Substitutions in a minibinder against a BFN domain-containing protein

The target is a BFN domain-containing protein from Deferribacterales, possibly a single domain of the full protein. Its binding site spans several strands, an adjoining loop and a helical region near the C-terminus.

Target sequence: MFEVAVKCVMKEPLTSRYLLILESKDSSFYIPINIGVFEAEAIYTALNKIKSPRPLTYDFFKGILNVIDDIDISKITIYDVDGHVYKAKLEFAHNSKQCHVDCRPSDAIALGLRLNAPIFVEDDIVQKKKCVSKDCLQENEKIILEQLITDQATTYWNV

Starting binder, 67 residues in length: ELKEELKELFKKGEGKIFLIAAIYYKENGISEEEVEKFKKILKSDDDDEESKYTKKGVMVWLIVYKN

In silico complex, binder last:
């Protein structure tokens, strides 16, 4: 498995869905994950340390965890993907016993950002879903700029 | 014009979000029906901020899809 960080959340322009963008710690690739609007707002507010009047769910869960003695949050693991549905777990110790709760990546990350939990991805995820490599991104960035400078981009949709 | 806005975004390095989405959908598949829908979106006269955002995303995706 490898560690990732939350890069951002965005409203995806092509499908009107939201994307959670995870970046590998070595900055070599990104993992985009489709998420819901409410989870995107919760992640955005945690990333930017904004108090939101709307999503109290994850602050409530953090509050519950804070009153339970001997809970130590270990990590978030994204361990599987089936089609477009990612599976995650929040891993923790309770009275020195290792525990986990299955959840959506969006919920795990919304809560985990509030708890400063590290995020990991199983290596199999990369093989099941294509990631966006930094090299591929840089190549396409050059192509975009060249085509926008030469005004060639407009010809792609005249068919 | 949206093309000029895109030029500025990519010059600043602020266009990566559009690229990540475009590359991801190219690699994970998108139907020809959706391609035709995107072409119609670009031809529309809508120019509110949401429509501009979508049109910029479609412009980036079409360039990536072609290459």
């Amino acid at each position: 498995m490898f560690e990732v960080a939350v890069k951002c959340v965005m409203k995806e322009p092509l499908t009107s869905r939201y994307l959670l963008i995870l970046e590998s710690k070595d900055s070599s690739f990104y993992i985009p994950i489709n998420i819901g609007v409410f989870e995107a707002e919760a992640i955005y507010t945690a990333l930017n340390k904004i108090k939101s009047p709307r999503p109290l769910t994850y602050d409530f869960f953090k509050g519950i965890l804070n009153v339970i003695d001997d809970i130590d949050i270990s990590k978030i693991t994204i361990y599987d993907v089936d089609g477009h549905v990612y599976k995650a777990k929040l891993e923790f110790a309770h009275n020195s016993k290792q525990c986990h709760v299955d959840c959506r990546p969006s919920d795990a990350i919304a809560l985990g950002l509030r708890l400063n939990a590290p995020i990991f991805v199983e290596d199999d995820i990369v093989q099941k879903k294509k990631c966006v490599s930094k090299d591929c991104l840089q190549e396409n960035e050059k192509i975009i700029l060249e085509q926008l400078i030469t005004d060639q981009a407009t010809t792609y949709w005249n068919v | 014009e949206l093309k000029e806005e895109l030029k500025e975004l990519f010059k600043k390095g602020e266009g990566k979000i559009f690229l990540i989405a475009a590359i991801y959908y190219k690699e994970n598949g998108i139907s020809e029906e959706e391609v035709e829908k995107f072409k119609k979106i670009l031809k529309s006269d809508d120019d509110d901020e949401e429509s501009k955002y979508t049109k910029k995303g479609v412009m980036v995706w079409l360039i990536v899809y072609k290459n």

All structures and binding effects described here are computed, and none is measured.

The starting binder has four helices. Helix 1 rests on target I144, L145 and L148, while helix 2 lies across the strands and target L137. Helices 3 and 4 reach the target loop around P13 and L14, as well as target Y156 and W157. Each trial makes substitutions in the reference, the best binder so far, which is initially the starting design.

Trial 1 makes I63K+K66L, and the predicted binding call is a large loss. In helix 4 of the reference, I63 packs against target I144 and Y156, and K66 also leans on Y156. The variant cannot be placed reliably on the target. A charge at hydrophobic position 63 is a plausible cause, though the substitutions are not tested separately.

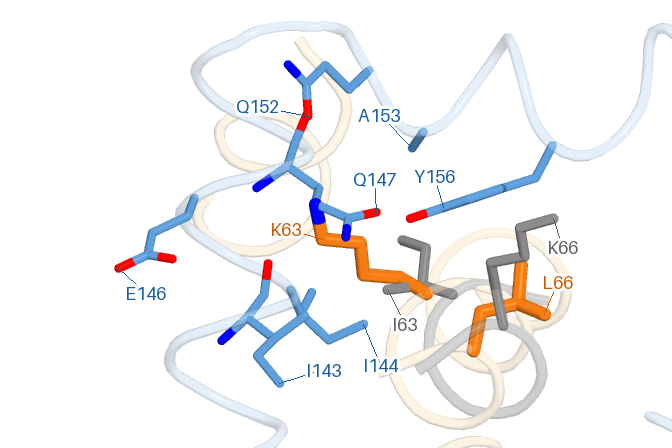
I63K+K66L is overlaid on the reference pose near target I144 and Y156, with old side chains gray, new ones orange and target residues blue. In every panel, a dashed line is a polar contact in that particular model; the description keeps to bonds found in a majority of the models.

Computed for K7F+A21E in trial 2: much weaker binding. Binder K7 in helix 1 lies against target L148 and hydrogen-bonds to its backbone, while A21 in helix 2 just grazes target E12 and L19. No dependable pose emerges for the variant. Phenylalanine cannot form that hydrogen bond, and glutamate may repel target E12, so either could contribute.

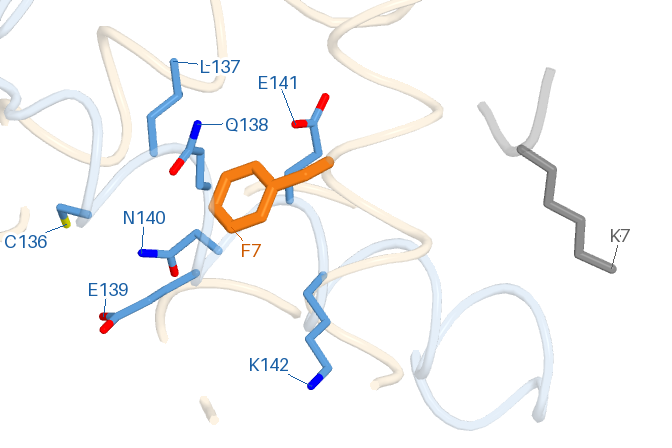
K7F is overlaid on the reference pose, with target C136 through K142 drawn.

In trial 3, the Y25K+L42D variant's affinity is estimated to be far below that of the reference. Binder Y25 covers target E12 and L14 and hydrogen-bonds to N34, and binder L42 meets target W157. The variant's placement is uncertain, perhaps because both substitutions put charges, which are costly to bury, at packing positions.

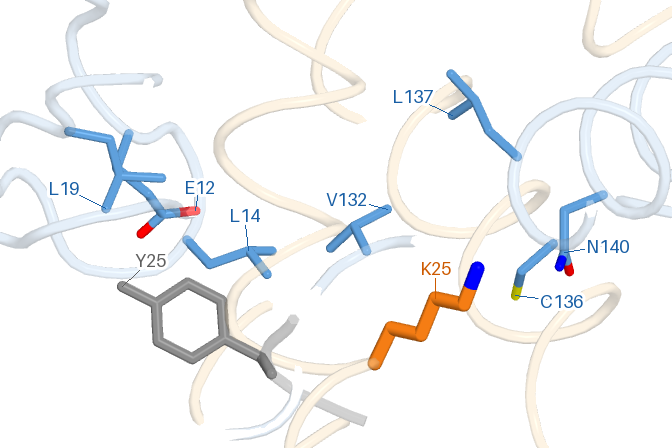
Y25K is overlaid on the reference pose, with target E12, L14 and L19.

For K3M in trial 4, the predicted call is essentially no change. Binder K3 touches target L148 and forms a salt bridge with D151, whereas methionine settles against target W157. Binder K7 takes over the bridge, which may offset the missing charge. The reference stays.

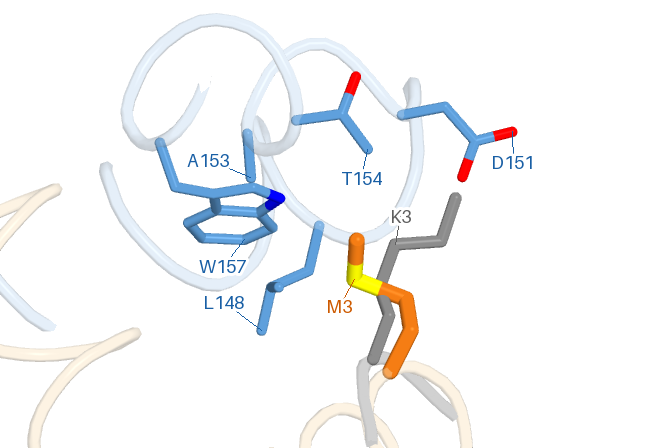
K3M is shown with target L148, D151 and W157.

Trial 5, Y24R, is computed to bind much more weakly. The tyrosine in binder helix 2 rests on target P32, and with arginine there is no convincing bound arrangement. Because this substitution comes alone, it suggests that a flexible, charged side chain is a poor replacement for a flat ring against proline.

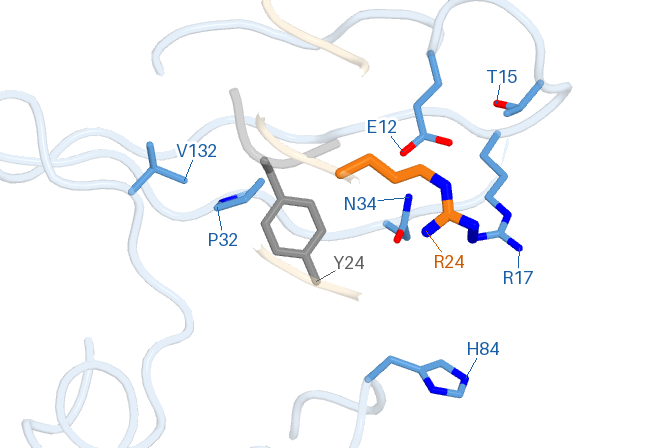
Y24R is shown with target R17, P32 and N34.

In trial 6, the estimated affinity of L6M is close to that of the reference, which is kept. Both hydrophobic side chains reach target L148 from helix 1, so the position appears to tolerate a change of shape. The hydrogen bond to the L148 backbone passes from binder K7 to K3.

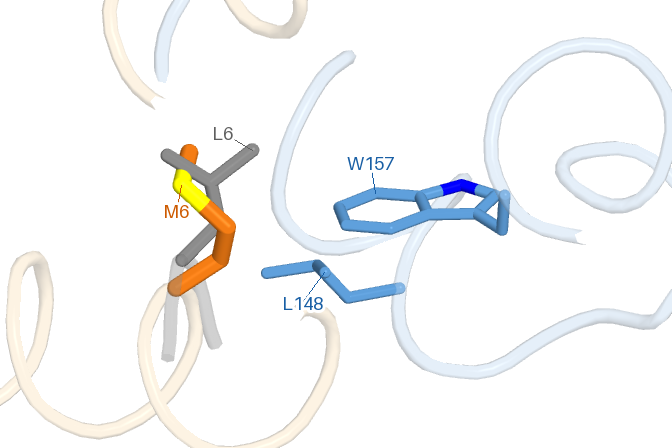
L6M is shown with target L148 and W157.

The modelled call for F10R+I63Q in trial 7 is a large loss. Binder F10 lies across target E141, I144 and L145, and binder I63 also meets I144. The variant has no reliable pose. Both replacements are polar, so poorer coverage of this largely hydrophobic patch is a likely explanation.

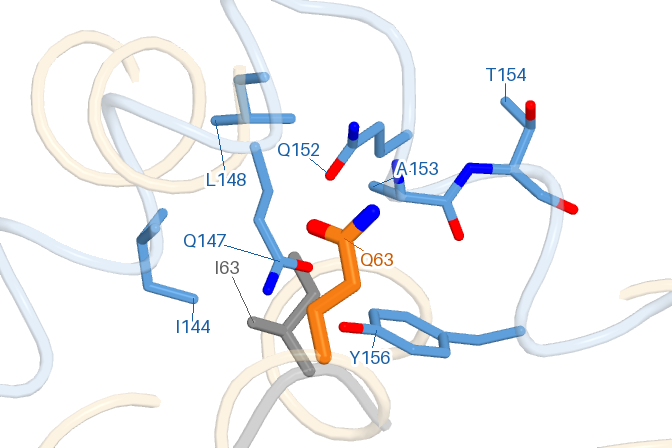
I63Q is overlaid on the reference pose near target I144, Q147 and Y156.

Computed for E50D in trial 8: essentially unaltered binding. Binder E50 in helix 4 forms a salt bridge with target K11, while the shorter aspartate holds no lasting contact. Binder K7 also loses its hydrogen bond to target L148. Neither interaction seems essential, and the reference stands.

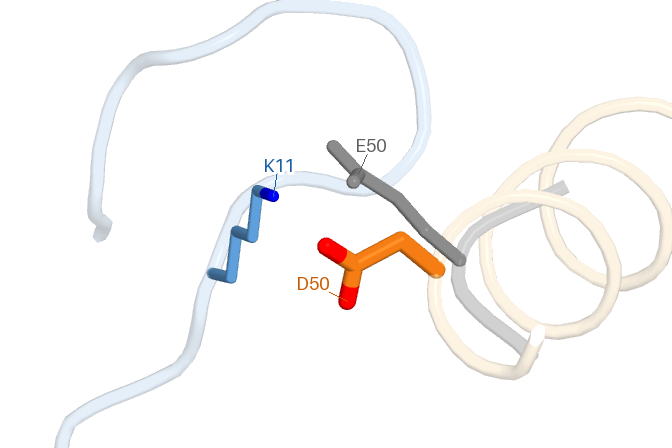
E50D is shown with target K11.

In trial 9, the affinity of K3M+E27Y is estimated to be far lower than the reference's. The substitutions remove the charges that pair binder K3 with target D151 and binder E27 with target K130, and the variant finds no clear placement. Since K3M alone is tolerated, suspicion falls on E27Y in helix 2, or on the combination.

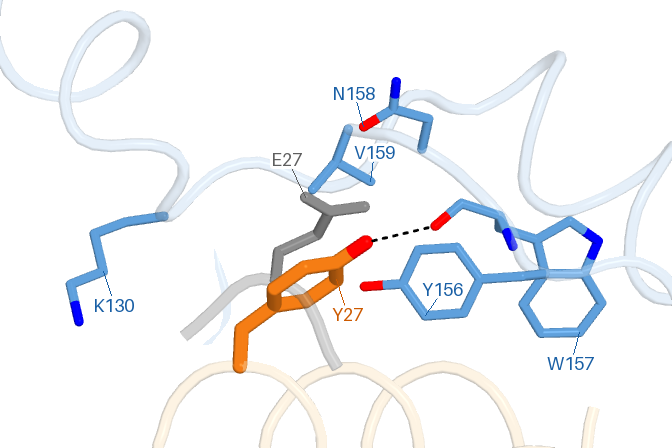
E27Y is shown with target K130, Y156 and W157.

Trial 10 tests Y53F, and the predicted call is no appreciable change. Binder Y53 in helix 4 contacts target K11 and P13 and hydrogen-bonds to the K11 backbone. Phenylalanine, lacking the hydroxyl, keeps no persistent contact, and binder Y25 loses its bond to target N34. The contacts do not explain why this costs so little. Y53 is retained.

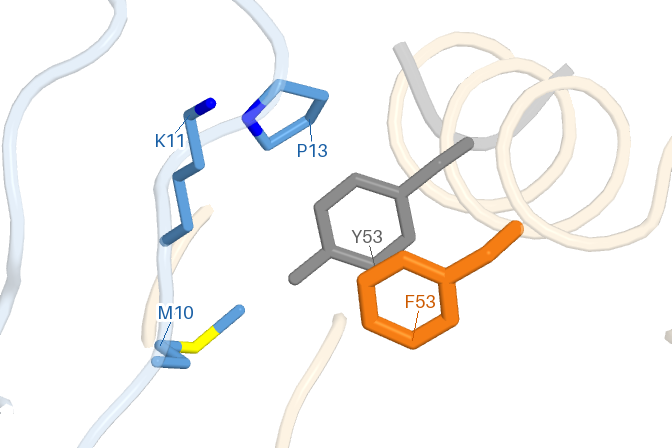
Y53F is shown with target M10, K11 and P13.

Trial 11, K16R+F38G, is computed to bind more tightly. Arginine in helix 2 keeps lysine's contact with target L137 and adds a salt bridge to E141. Glycine in helix 3 gives up most of phenylalanine's contact with target L14, but binder E34 and K37 now engage that leucine. Binder Y25 also reaches target L19, while binder Y53 and V58 lose packing on the target loop. The bridge, the extra room or both may help, and the pair enters the reference.

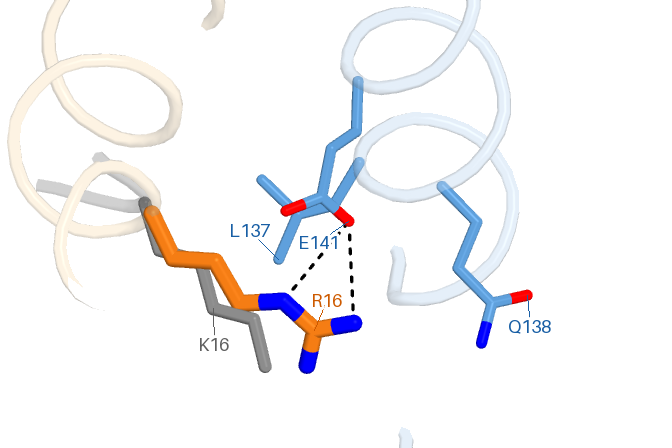
K16R is shown with target L137, Q138 and E141.

In trial 12, K39Y+N67F has an estimated affinity near that of the new reference. Binder K39 only brushes target Y156, whereas tyrosine packs against W157. At the binder's tip, phenylalanine contacts target I143 and Q147 but forfeits asparagine's hydrogen bonds to Q147 and Y156. Gains and losses may cancel, and neither substitution is kept.

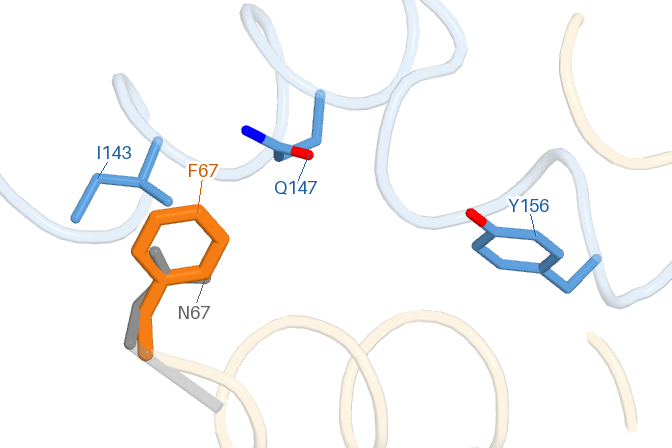
N67F is shown with target I143, Q147 and Y156.

The modelled call for K7W in trial 13 is no real change. Tryptophan spreads over target L148 and I149 but loses lysine's hydrogen bond to the L148 backbone, and binder N67 loses its hydrogen bonds too. The broader hydrophobic contact brings no evident net benefit, so K7 remains.

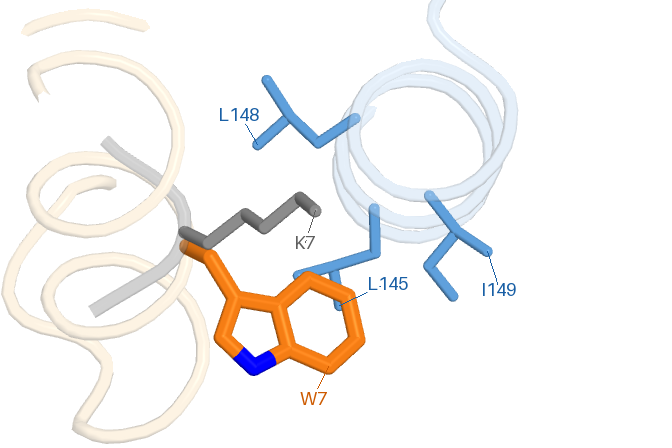
K7W is shown with target L145, L148 and I149.

Computed for G57Y in trial 14: tighter binding. Glycine in binder helix 4 scarcely reaches target P13. Tyrosine lies along target E12, P13 and L14 and hydrogen-bonds to E12, while binder Y24 gains a hydrogen bond to target N34. The ring probably fills vacant space beside the loop, outweighing lost contacts such as that of binder F18 with target P13. G57Y joins the reference.

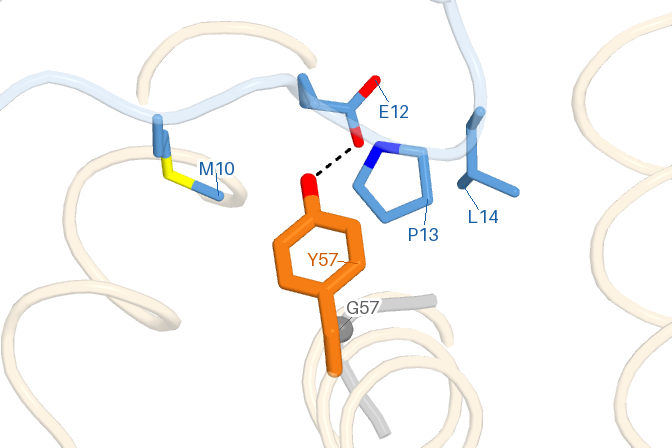
G57Y is shown with target E12, P13 and L14.

In trial 15, the K3R+A21L variant's affinity is estimated to be lower than that of the reference. Arginine keeps the bridge to target D151 and bonds to the L148 backbone, but leaves W157. Leucine extends alanine's contact with target M10 to L19. Nearby, binder I17 loses target C8 and binder L19 loses target L137. Extra bulk at position 21 may shift helix 2, although K3R could share the blame.

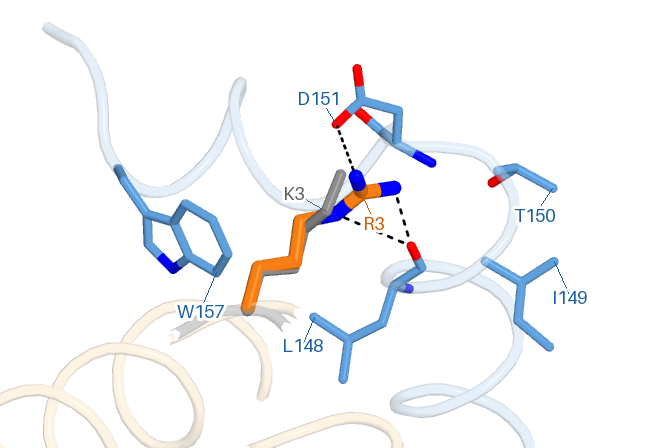
K3R is shown with target L148, D151 and W157.

For K66N in trial 16, the predicted call is little or no change. Both side chains touch target Y156 from the end of helix 4, suggesting that this contact needs no positive charge. The reference keeps K66.

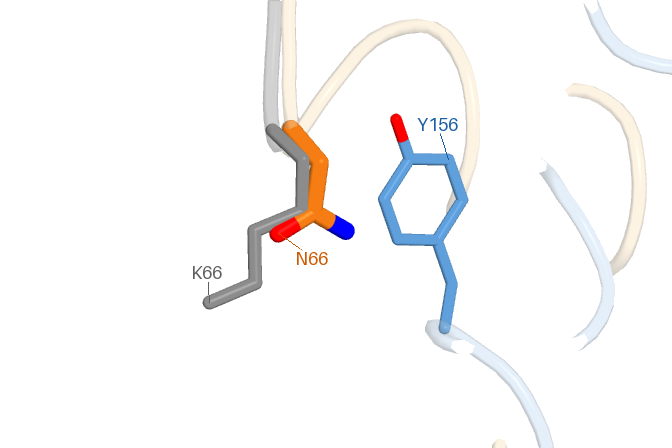
K66N is shown with target Y156.

Trial 17, R16K+W61F, is computed to bind more tightly. The restored lysine gives up the salt bridge to target E141, packs against target Y30 and L137, and hydrogen-bonds to Y30. In helix 4, phenylalanine preserves tryptophan's contact with target L14 using a smaller ring. Binder L19 and I63 gain contacts with target I144 and Q147, respectively. The E141 bridge thus appears dispensable here, but neither substitution can be credited alone. Both are carried forward.

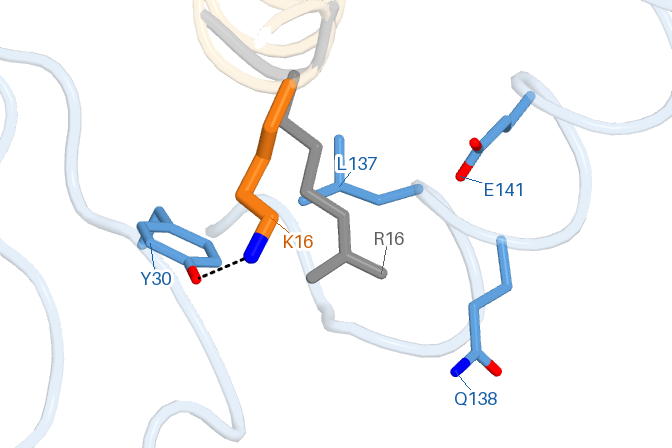
R16K is shown with target Y30, L137 and E141.

In trial 18, the estimated affinity of Y25F+K66D is about that of the reference, which stays. Phenylalanine retains packing against target E12, T15, R17 and L19, although binder positions 24 and 25 both lose their hydrogen bonds to target N34. Aspartate still touches target Y156. At position 25, the ring seems to matter more than the hydroxyl.

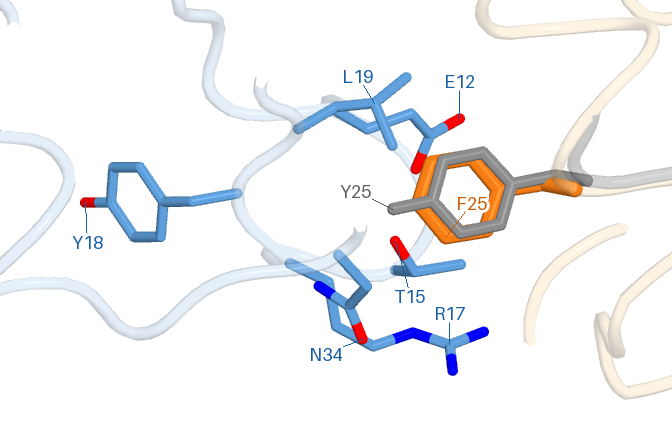
Y25F is shown with target E12, T15, R17, L19 and N34.

The predicted call for N28W+Y57L in trial 19 is a large loss. Tryptophan in helix 2 turns a glancing contact with target H84 into packing. Leucine touches target M10 and P13 but loses tyrosine's hold on E12 and L14, including the hydrogen bond. Poorer coverage of the loop would fit trial 14, though the bulky tryptophan may also interfere.

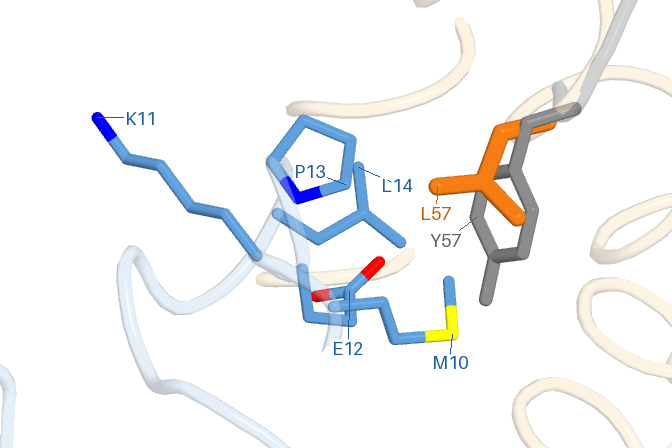
Y57L is shown with target M10, E12, P13 and L14.

The best design overall is the variant from trial 17, predicted to bind far better than the start. It carries F38G+G57Y+W61F, with position 16 back to lysine.

Final binder: ELKEELKELFKKGEGKIFLIAAIYYKENGISEEEVEKGKKILKSDDDDEESKYTKKYVMVFLIVYKN

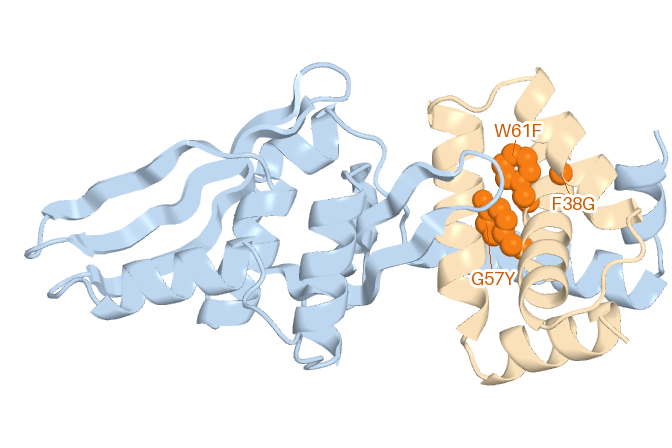
The final complex shows the target in pale blue and the binder in pale orange, with side chains that differ from the start as orange spheres.

Against this target, the predictions favor a broad hydrophobic interface. Binder L6, F10, L19 and I63 cover the target's helical region, I17 and I20 sit on its strands, and L42, M59 and L62 meet target W157. Several of these are never varied, so their roles rest on modelled contacts alone. Aromatic rings are favored at binder position 24 against target P32, at 25, where phenylalanine also serves, and at 57, where tyrosine gives the only predicted gain traced to one substitution. Around target L14, the best design has the smaller G38 and F61, each tested only in a pair.

The predictions argue against arginine at binder position 24 and, less directly because the substitutions are paired, against charged or polar replacements at 10, 25, 42 and 63. With the same caution, they favor keeping position 21 small, 27 acidic and 57 aromatic. Positions 3, 6, 7, 50, 53 and 66 each tolerate a single substitution without predicted gain, so a new contact is best weighed against those it displaces.